Student: The binder covers a surface where a strand and its neighbouring loops lie beside a helix, on a chalcone isomerase domain-containing protein from Piscirickettsiaceae.

The target sequence is MFLTSKMSRFYAVMGLMAALIQPSWAQPSPSVTGITLDESVLAALPLRSQATATWLFIDVYKAALYAPQTSKAQSILDDSTPLKLKLCYLHKITKDEFVEAASKALPAKLTPSLQSAVNGLHQAYRDVKPDDCYQLSYSAQQGVVLSLNDVPVYQDKTPGFKALYFGIWLGKEPLSETVKETLLEPL

The starting binder is QETFFSLMWRSQEALESEDGKKDKEKVRKVYDAVKKYKDDNEDNLDEEKKYFAEVALEKLEKLLNQ

Predicted starting complex, target first:
Amino acid sequence: MFLTSKMSRFYAVMGLMAALIQPSWAQPSPSVTGITLDESVLAALPLRSQATATWLFIDVYKAALYAPQTSKAQSILDDSTPLKLKLCYLHKITKDEFVEAASKALPAKLTPSLQSAVNGLHQAYRDVKPDDCYQLSYSAQQGVVLSLNDVPVYQDKTPGFKALYFGIWLGKEPLSETVKETLLEPL
Amino acid sequence: QETFFSLMWRSQEALESEDGKKDKEKVRKVYDAVKKYKDDNEDNLDEEKKYFAEVALEKLEKLLNQ
């Protein structure tokens, strides 16, 4: 008699889906668009903090920051620091609204290479529904990758792009000081 | 022409900043701008945007009546 009957019912309901779970050797890095994630580095990143972003007192998204356990707030944007920021939305947000929000926090003037990286990432935005998640991830090997619901949709290795784009949430002039402070407090 | 997103940012500033709360002329201008936008775009605003606009108008009106 196994005490896993509730777990078996969850696996039986999820188990028709979970019966498709392959051994680790059958689940390599996702490469849907030719983008290869640095999965060993990203998988090792612990959850360091969470925040809820509010707007007009309405919860808009939940943020989760993953970074090395030894990372400190002062160095989080360094190119030596792998980083993952997961943003799960509670409301419909259009791609144009993502671009508009990012533009409020980005510098008005950028080098041509950084402007090209921003333009490429912004062209990859799509509308989201409640429970859709964007993930912004970085390692020195992969560069910056934007993923929608765990599917990579944009990659850019331009020097300075990590600090620039993660700076929207974590930089000197972030989109929300409250979100930044909440995400960085435990570091 | 001012966007929906810009109007909601102005609404949040008016509702949350100490200076914004004290400046009823600024609050009235934001209220009028959101109301006009909502009325002019009623057929083009989805239910999510209508909800945000309604919350903004309710809170701005409450602030104006203090």

Tutor: That surface offers the hydrophobic Trp55, Leu56 and Ile58, a loop with His91 and Lys92, and a helix bearing Glu97, Glu100, Ala101 and Lys104. The binder meets it mainly with its first and fourth helices. All structures and effects on binding here are a model's estimates, not measurements.

Student: The first trial changes the binder's phenylalanine 5 to proline. Phe5 rests against the target's Trp55, Glu100 and Ala101. Does predicted binding go down?

Tutor: Yes, it drops, and the variant has no reliable placement. Proline probably costs both the ring's broad contact and some helix stability.

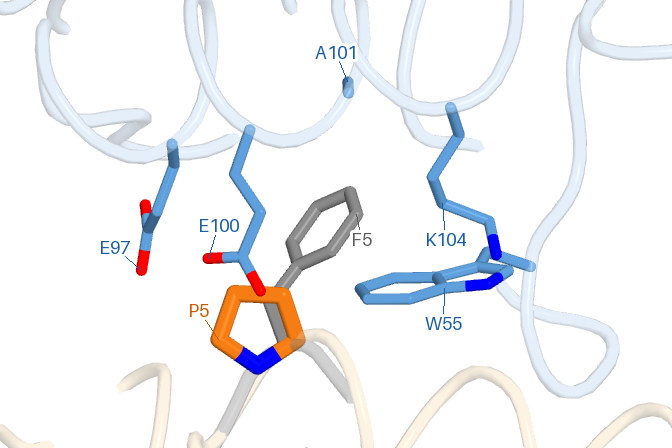
Phenylalanine 5 to proline, overlaid on the earlier pose near target Trp55, Glu100 and Ala101, with the old side chain gray, the new one orange and target residues blue. Each close-up shows one of several predicted models, with close polar atoms joined by dashes; some don't hold up in repeat predictions, and the text doesn't count them.

Student: Next come serine 6 to lysine and phenylalanine 52 to isoleucine. Ser6 grazes the target's Glu100, while Phe52 contacts its Trp55, Ile58, Val60 and His91. Would the variant bind any differently from the current lead, our starting design?

Tutor: Yes, more weakly in the prediction, with no dependable pose. Losing the well-surrounded ring is a plausible cause, but the edits are not separated.

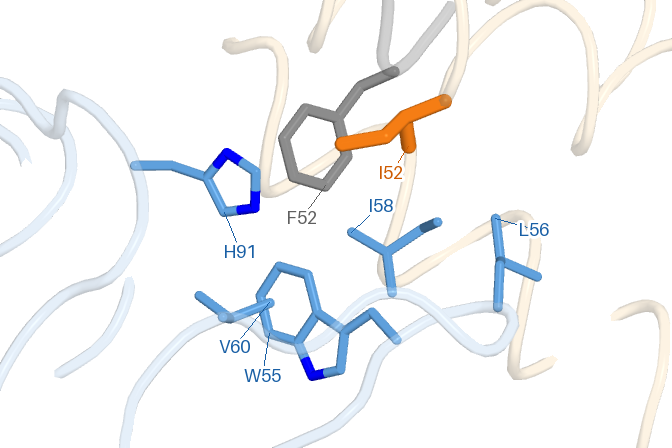
Phenylalanine 52 to isoleucine, near target Trp55, Ile58, Val60 and His91.

Student: The binder's Met8 lies against the target's Trp55 and Leu56. Is the methionine 8 to histidine variant worse at binding?

Tutor: Yes, it is predicted to be far worse, and its position is uncertain. A rigid, polar ring may fit this greasy spot less well than flexible methionine.

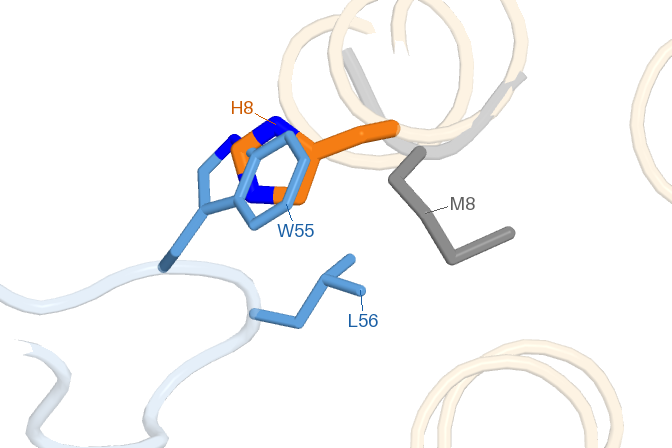
Methionine 8 to histidine, overlaid on the earlier pose beside target Trp55 and Leu56.

Student: Take phenylalanine 4 to histidine with methionine 8 to alanine. Phe4 only brushes the target's Glu97, and Met8 meets its Trp55 and Leu56. Stronger or weaker?

Tutor: Much weaker, by prediction, with no trustworthy pose. Alanine may be too short to fill methionine's place, though His4 could contribute.

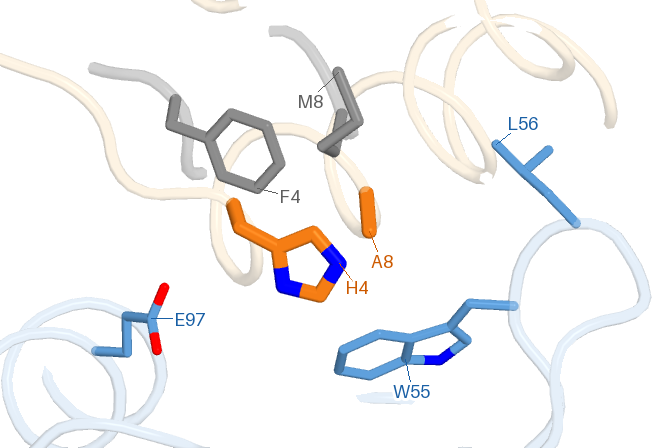
Phenylalanine 4 to histidine and methionine 8 to alanine, near target Glu97, Trp55 and Leu56.

Student: So if I change methionine 8 to tyrosine, at that same contact with Trp55 and Leu56, does binding go down?

Tutor: Yes, predicted binding falls sharply, again without a settled pose. With both histidine and tyrosine faring badly, I infer that the site prefers a slender, flexible, nonpolar chain.

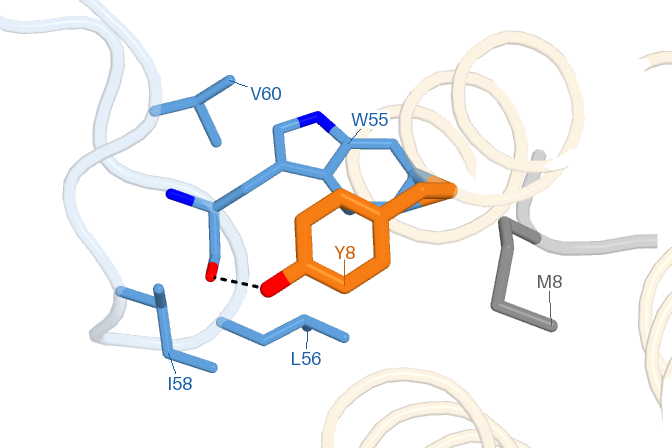
Methionine 8 to tyrosine, near target Trp55, Leu56, Ile58 and Val60.

Student: The binder's loop residue Asp46 forms a salt bridge with the target's Lys92. Would aspartate 46 to glutamate make a difference?

Tutor: Essentially none to predicted binding, so the current lead stays. Glu46 keeps the bridge, and the loop presumably accommodates the extra length.

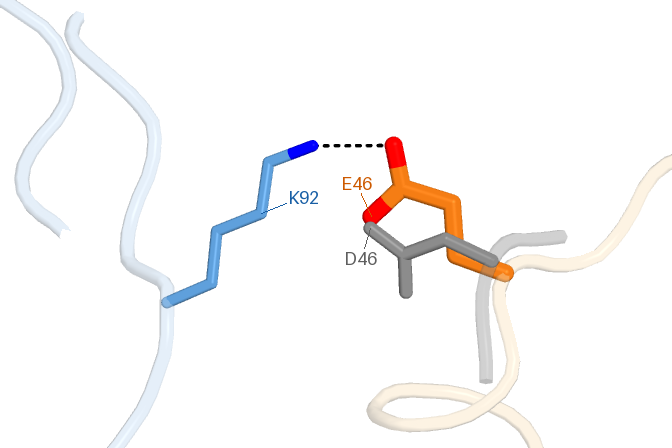
Aspartate 46 to glutamate, beside target Lys92.

Student: In the binder's fourth helix, Glu48 hydrogen-bonds to the target's His91 and leans on both it and Lys92. Is the glutamate 48 to aspartate variant worse?

Tutor: No, it is predicted to be far better, and becomes the current lead. Asp48 keeps the hydrogen bond and contact with His91, and adds a hydrogen bond to the backbone of Lys92. The shorter chain seems to hold its carboxylate at a good distance from this loop.

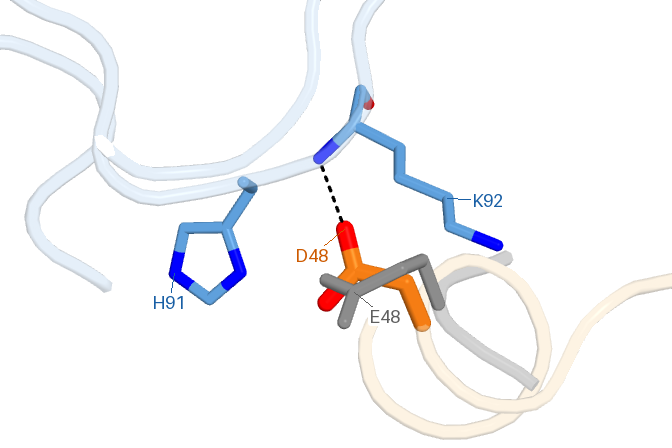
Glutamate 48 to aspartate, beside target His91 and Lys92.

Student: Phenylalanine 5 to proline comes up again, now alongside Asp48. Here Phe5 touches the target's Trp55, Glu100, Ala101 and Lys104. Stronger or weaker than the current lead?

Tutor: Far weaker in the model. The pose shifts, and Pro5 reaches only the target's Glu97 and Glu100. The binder's Trp9 leaves Trp55 and Leu175 for Glu100 and Ala101, suggesting that the phenylalanine ring helps seat the first helix.

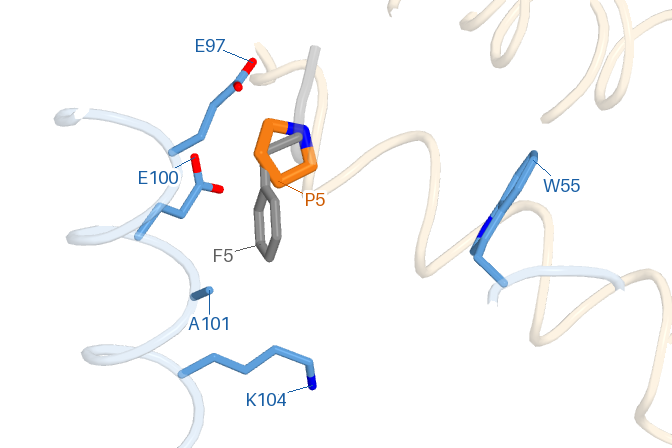
Phenylalanine 5 to proline, near target Trp55, Glu97, Glu100 and Ala101.

Student: The binder's Ala56 sits against the target's Leu56. If I introduce alanine 56 to isoleucine, does binding go down?

Tutor: Yes, the predicted drop is large. Ile56 meets the target's Trp55 instead, and the binder shifts, losing the hydrogen bonds from its Gln12 and Asp48 to the target backbone. The branched side chain is probably too bulky.

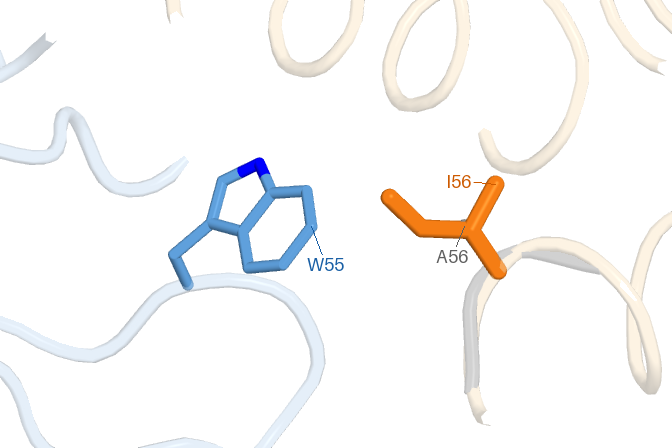
Alanine 56 to isoleucine beside target Trp55, with the old binder overlaid on the new pose.

Student: The binder's Gln12 lies along the target's Trp55, hydrogen-bonding to it and to the backbone of Leu56. Would glutamine 12 to leucine alter binding?

Tutor: Yes, it is expected to be much weaker, and no convincing pose emerges. Leucine's side chain cannot make those hydrogen bonds, which may matter even beside hydrophobic residues.

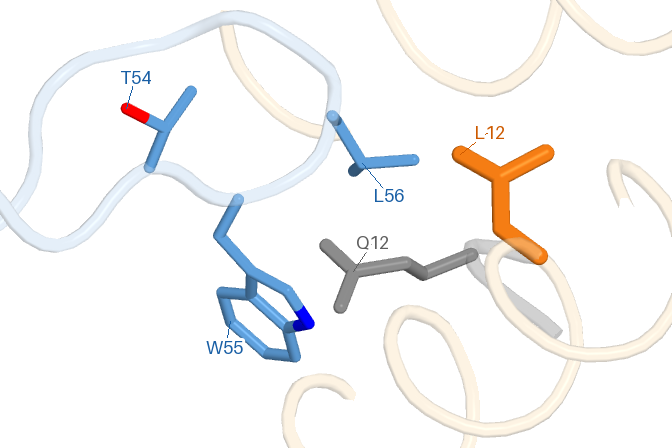
Glutamine 12 to leucine, overlaid on the earlier pose near target Thr54, Trp55 and Leu56.

Student: Now phenylalanine 5 to serine with valine 55 to alanine. Phe5 spans the target's Trp55, Glu100, Ala101 and Lys104, and the binder's Val55 touches Ile58. Is this variant worse?

Tutor: Yes, far worse in the prediction. Ser5 retains only Glu100, and Ala55 hardly reaches Ile58. Both edits remove hydrophobic surface, so either or both could be responsible.

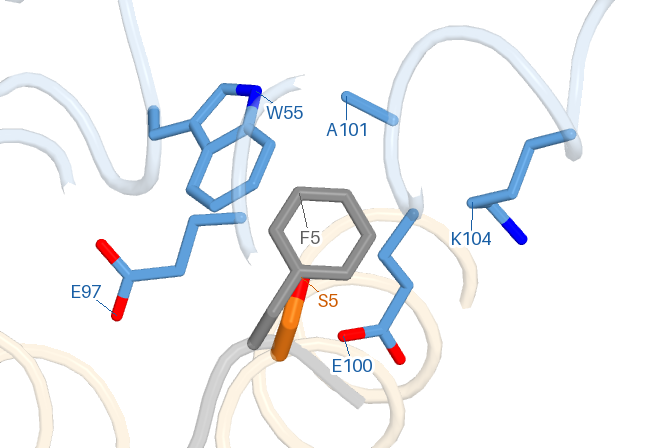
Phenylalanine 5 to serine, near target Trp55, Glu100, Ala101 and Lys104.

Student: The binder's Lys49 makes a salt bridge with the target's Glu97. Is the lysine 49 to tyrosine variant stronger or weaker?

Tutor: Much weaker, as modelled. Tyr49 touches and hydrogen-bonds to Glu97, while the binder's Phe5 and Trp9 lose the target's Trp55. The large ring may disturb the fit nearby.

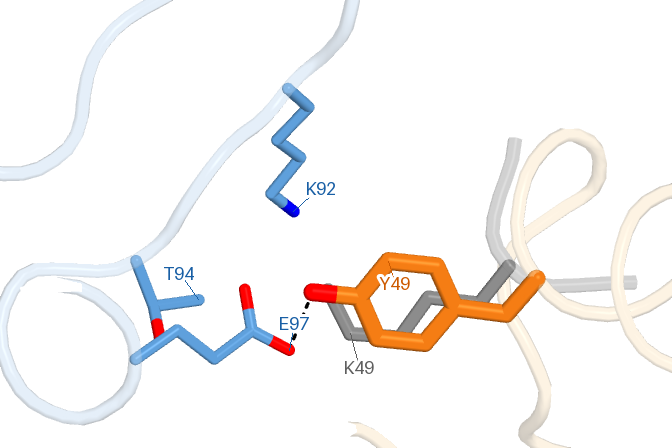
Lysine 49 to tyrosine, near target Lys92, Thr94 and Glu97.

Student: If I change phenylalanine 52 to serine, where Phe52 nestles among the target's Trp55, Ile58, Val60 and His91, does binding go down?

Tutor: Yes, predicted binding drops steeply, and the binder cannot be placed reliably. This edit stands alone, supporting the idea that the patch needs a large hydrophobic side chain.

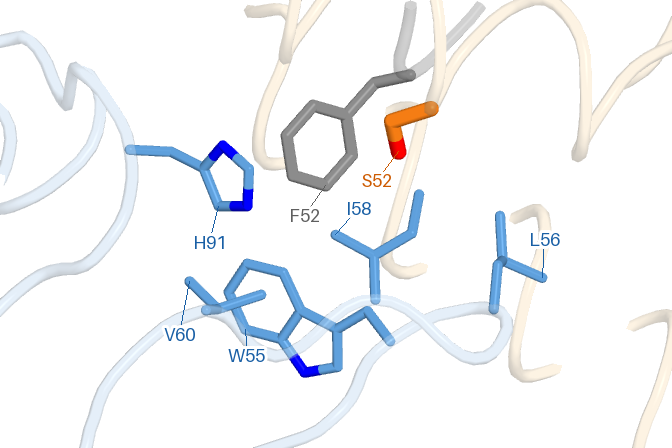
Phenylalanine 52 to serine, near target Trp55, Ile58, Val60 and His91.

Student: Next are leucine 15 to isoleucine and aspartate 46 to asparagine. In the current lead, Leu15 just skims the target's Leu56, and Asp46 its Lys92. Would binding differ?

Tutor: Yes, it is predicted to be stronger, and both edits join the current lead. Ile15 settles against Leu56, while Asn46 stays marginal. The pose shifts: the binder's Gln12 and Glu16 gain contact with Leu56, and Met8 leaves it but makes a backbone hydrogen bond to Trp55. Phe5 and Trp9 lose Trp55. Better coverage of Leu56 may help, but neither edit earns the credit alone.

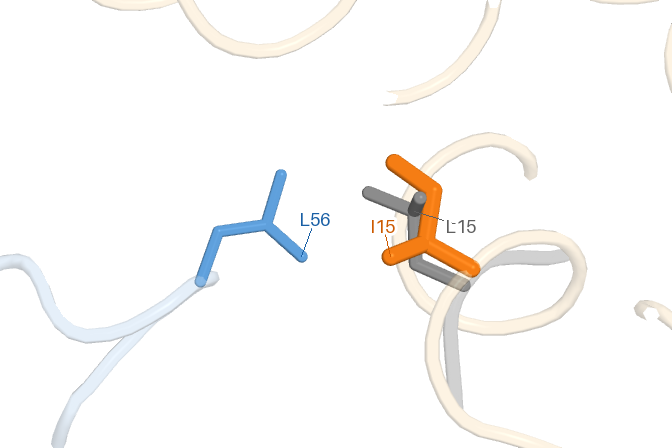
Leucine 15 to isoleucine, beside target Leu56.

Student: The binder's Lys49 still pairs with the target's Glu97. Is the lysine 49 to glutamine variant worse?

Tutor: No, it is predicted to be better, and becomes the current lead. Gln49 only grazes the target's Thr94 and Glu97, while the binder's Asp48 gains contact with Lys92 and Phe5 loses Lys104. The salt bridge is apparently dispensable, so tyrosine's trouble was more likely its bulk. The contacts do not clearly explain the gain.

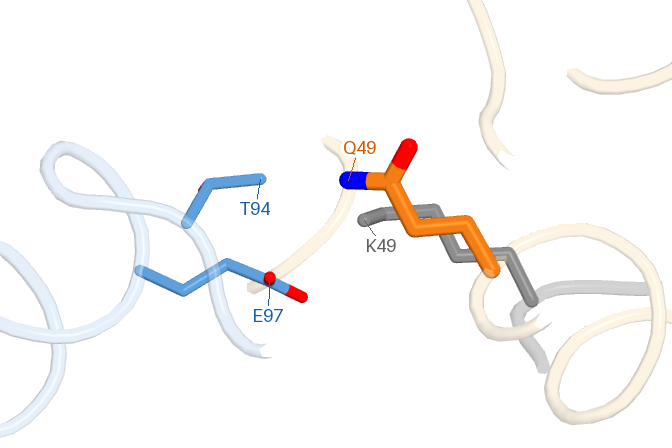
Lysine 49 to glutamine, near target Thr94 and Glu97.

Student: The binder's Glu61 has no lasting contact with the target. Is the glutamate 61 to lysine variant stronger or weaker?

Tutor: Neither, it is predicted to be about on par, and is not kept. The binder's Val55 loses the target's Trp55, but Lys61 also stays clear of the target, probably explaining why reversing the charge matters little.

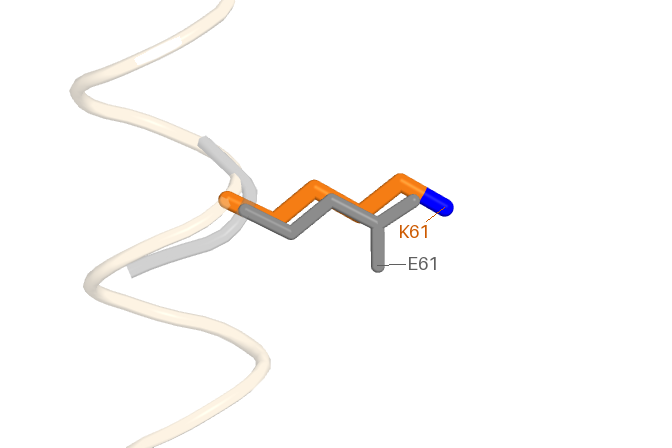
Glutamate 61 to lysine, with no target residue close enough to draw.

Student: The binder's Gln12 now rests on the target's Trp55 and Leu56. With glutamine 12 to proline, does binding go down?

Tutor: Yes, sharply in the prediction, leaving no credible pose. Like leucine, proline lacks glutamine's long polar side chain, and it probably kinks the helix too.

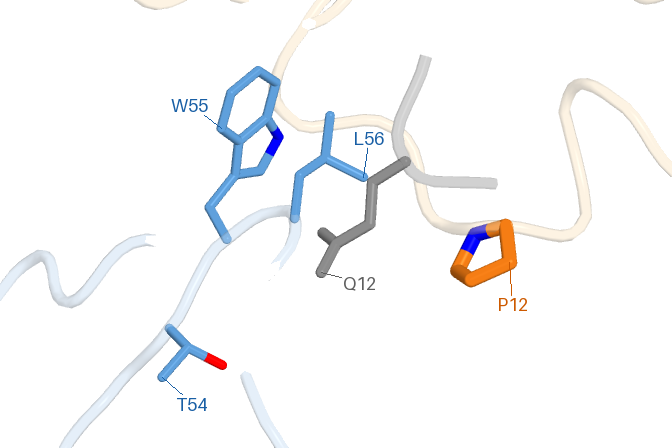
Glutamine 12 to proline, overlaid on the earlier pose near target Thr54, Trp55 and Leu56.

Student: Consider methionine 8 to glutamate with alanine 56 to glycine. Both old residues touch the target's Trp55, and Met8 makes a backbone hydrogen bond to it. Would binding differ from the current lead?

Tutor: Yes, it is computed to be far weaker, with the pose unresolved. Glutamate brings charge to a hydrophobic spot and glycine can loosen a helix, but their shares are unknown.

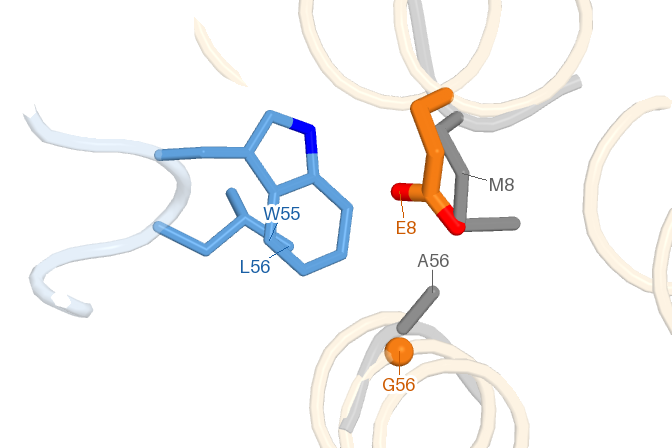
Methionine 8 to glutamate and alanine 56 to glycine, overlaid on the earlier pose near target Trp55 and Leu56.

Student: Which design comes out best overall?

Tutor: The one carrying Ile15, Asn46, Asp48 and Gln49. Its predicted binding is far better than the starting design's, and its interface is modelled with confidence.

Its sequence is QETFFSLMWRSQEAIESEDGKKDKEKVRKVYDAVKKYKDDNEDNLNEDQKYFAEVALEKLEKLLNQ

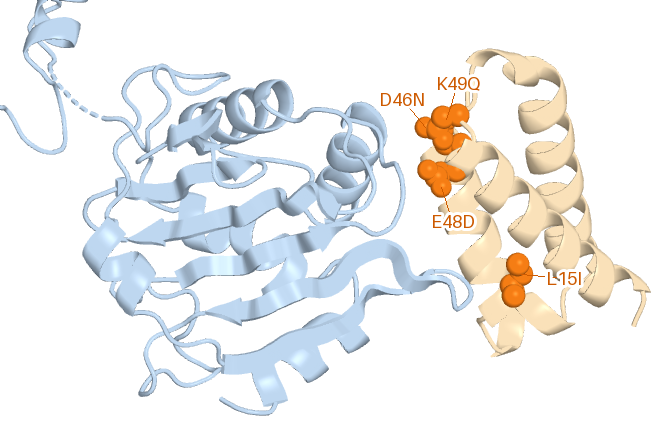
The whole final complex, with the target pale blue, the binder pale orange and side chains that differ from the start as orange spheres.

Student: What does this target want from a binder?

Tutor: The predictions favor close, largely hydrophobic coverage of the target's Trp55, Leu56 and Ile58. On the binder, that means an aromatic Phe52, a flexible Met8, a small Ala56 and a polar Gln12, with Phe5 against the target's helix. The binder's Trp9, Tyr51 and Val55 also make contacts, but are never tested alone.

At the target's His91 and Lys92 loop, the predictions favor a short hydrogen-bond acceptor, Asp48. They also favor neutral glutamine at binder position 49, and Ile15 together with Asn46. Neither starting salt bridge appears essential.

They disfavor proline at binder positions 5 and 12, leucine at 12, histidine or tyrosine at 8, serine at 52, and added bulk such as tyrosine at 49 or isoleucine at 56.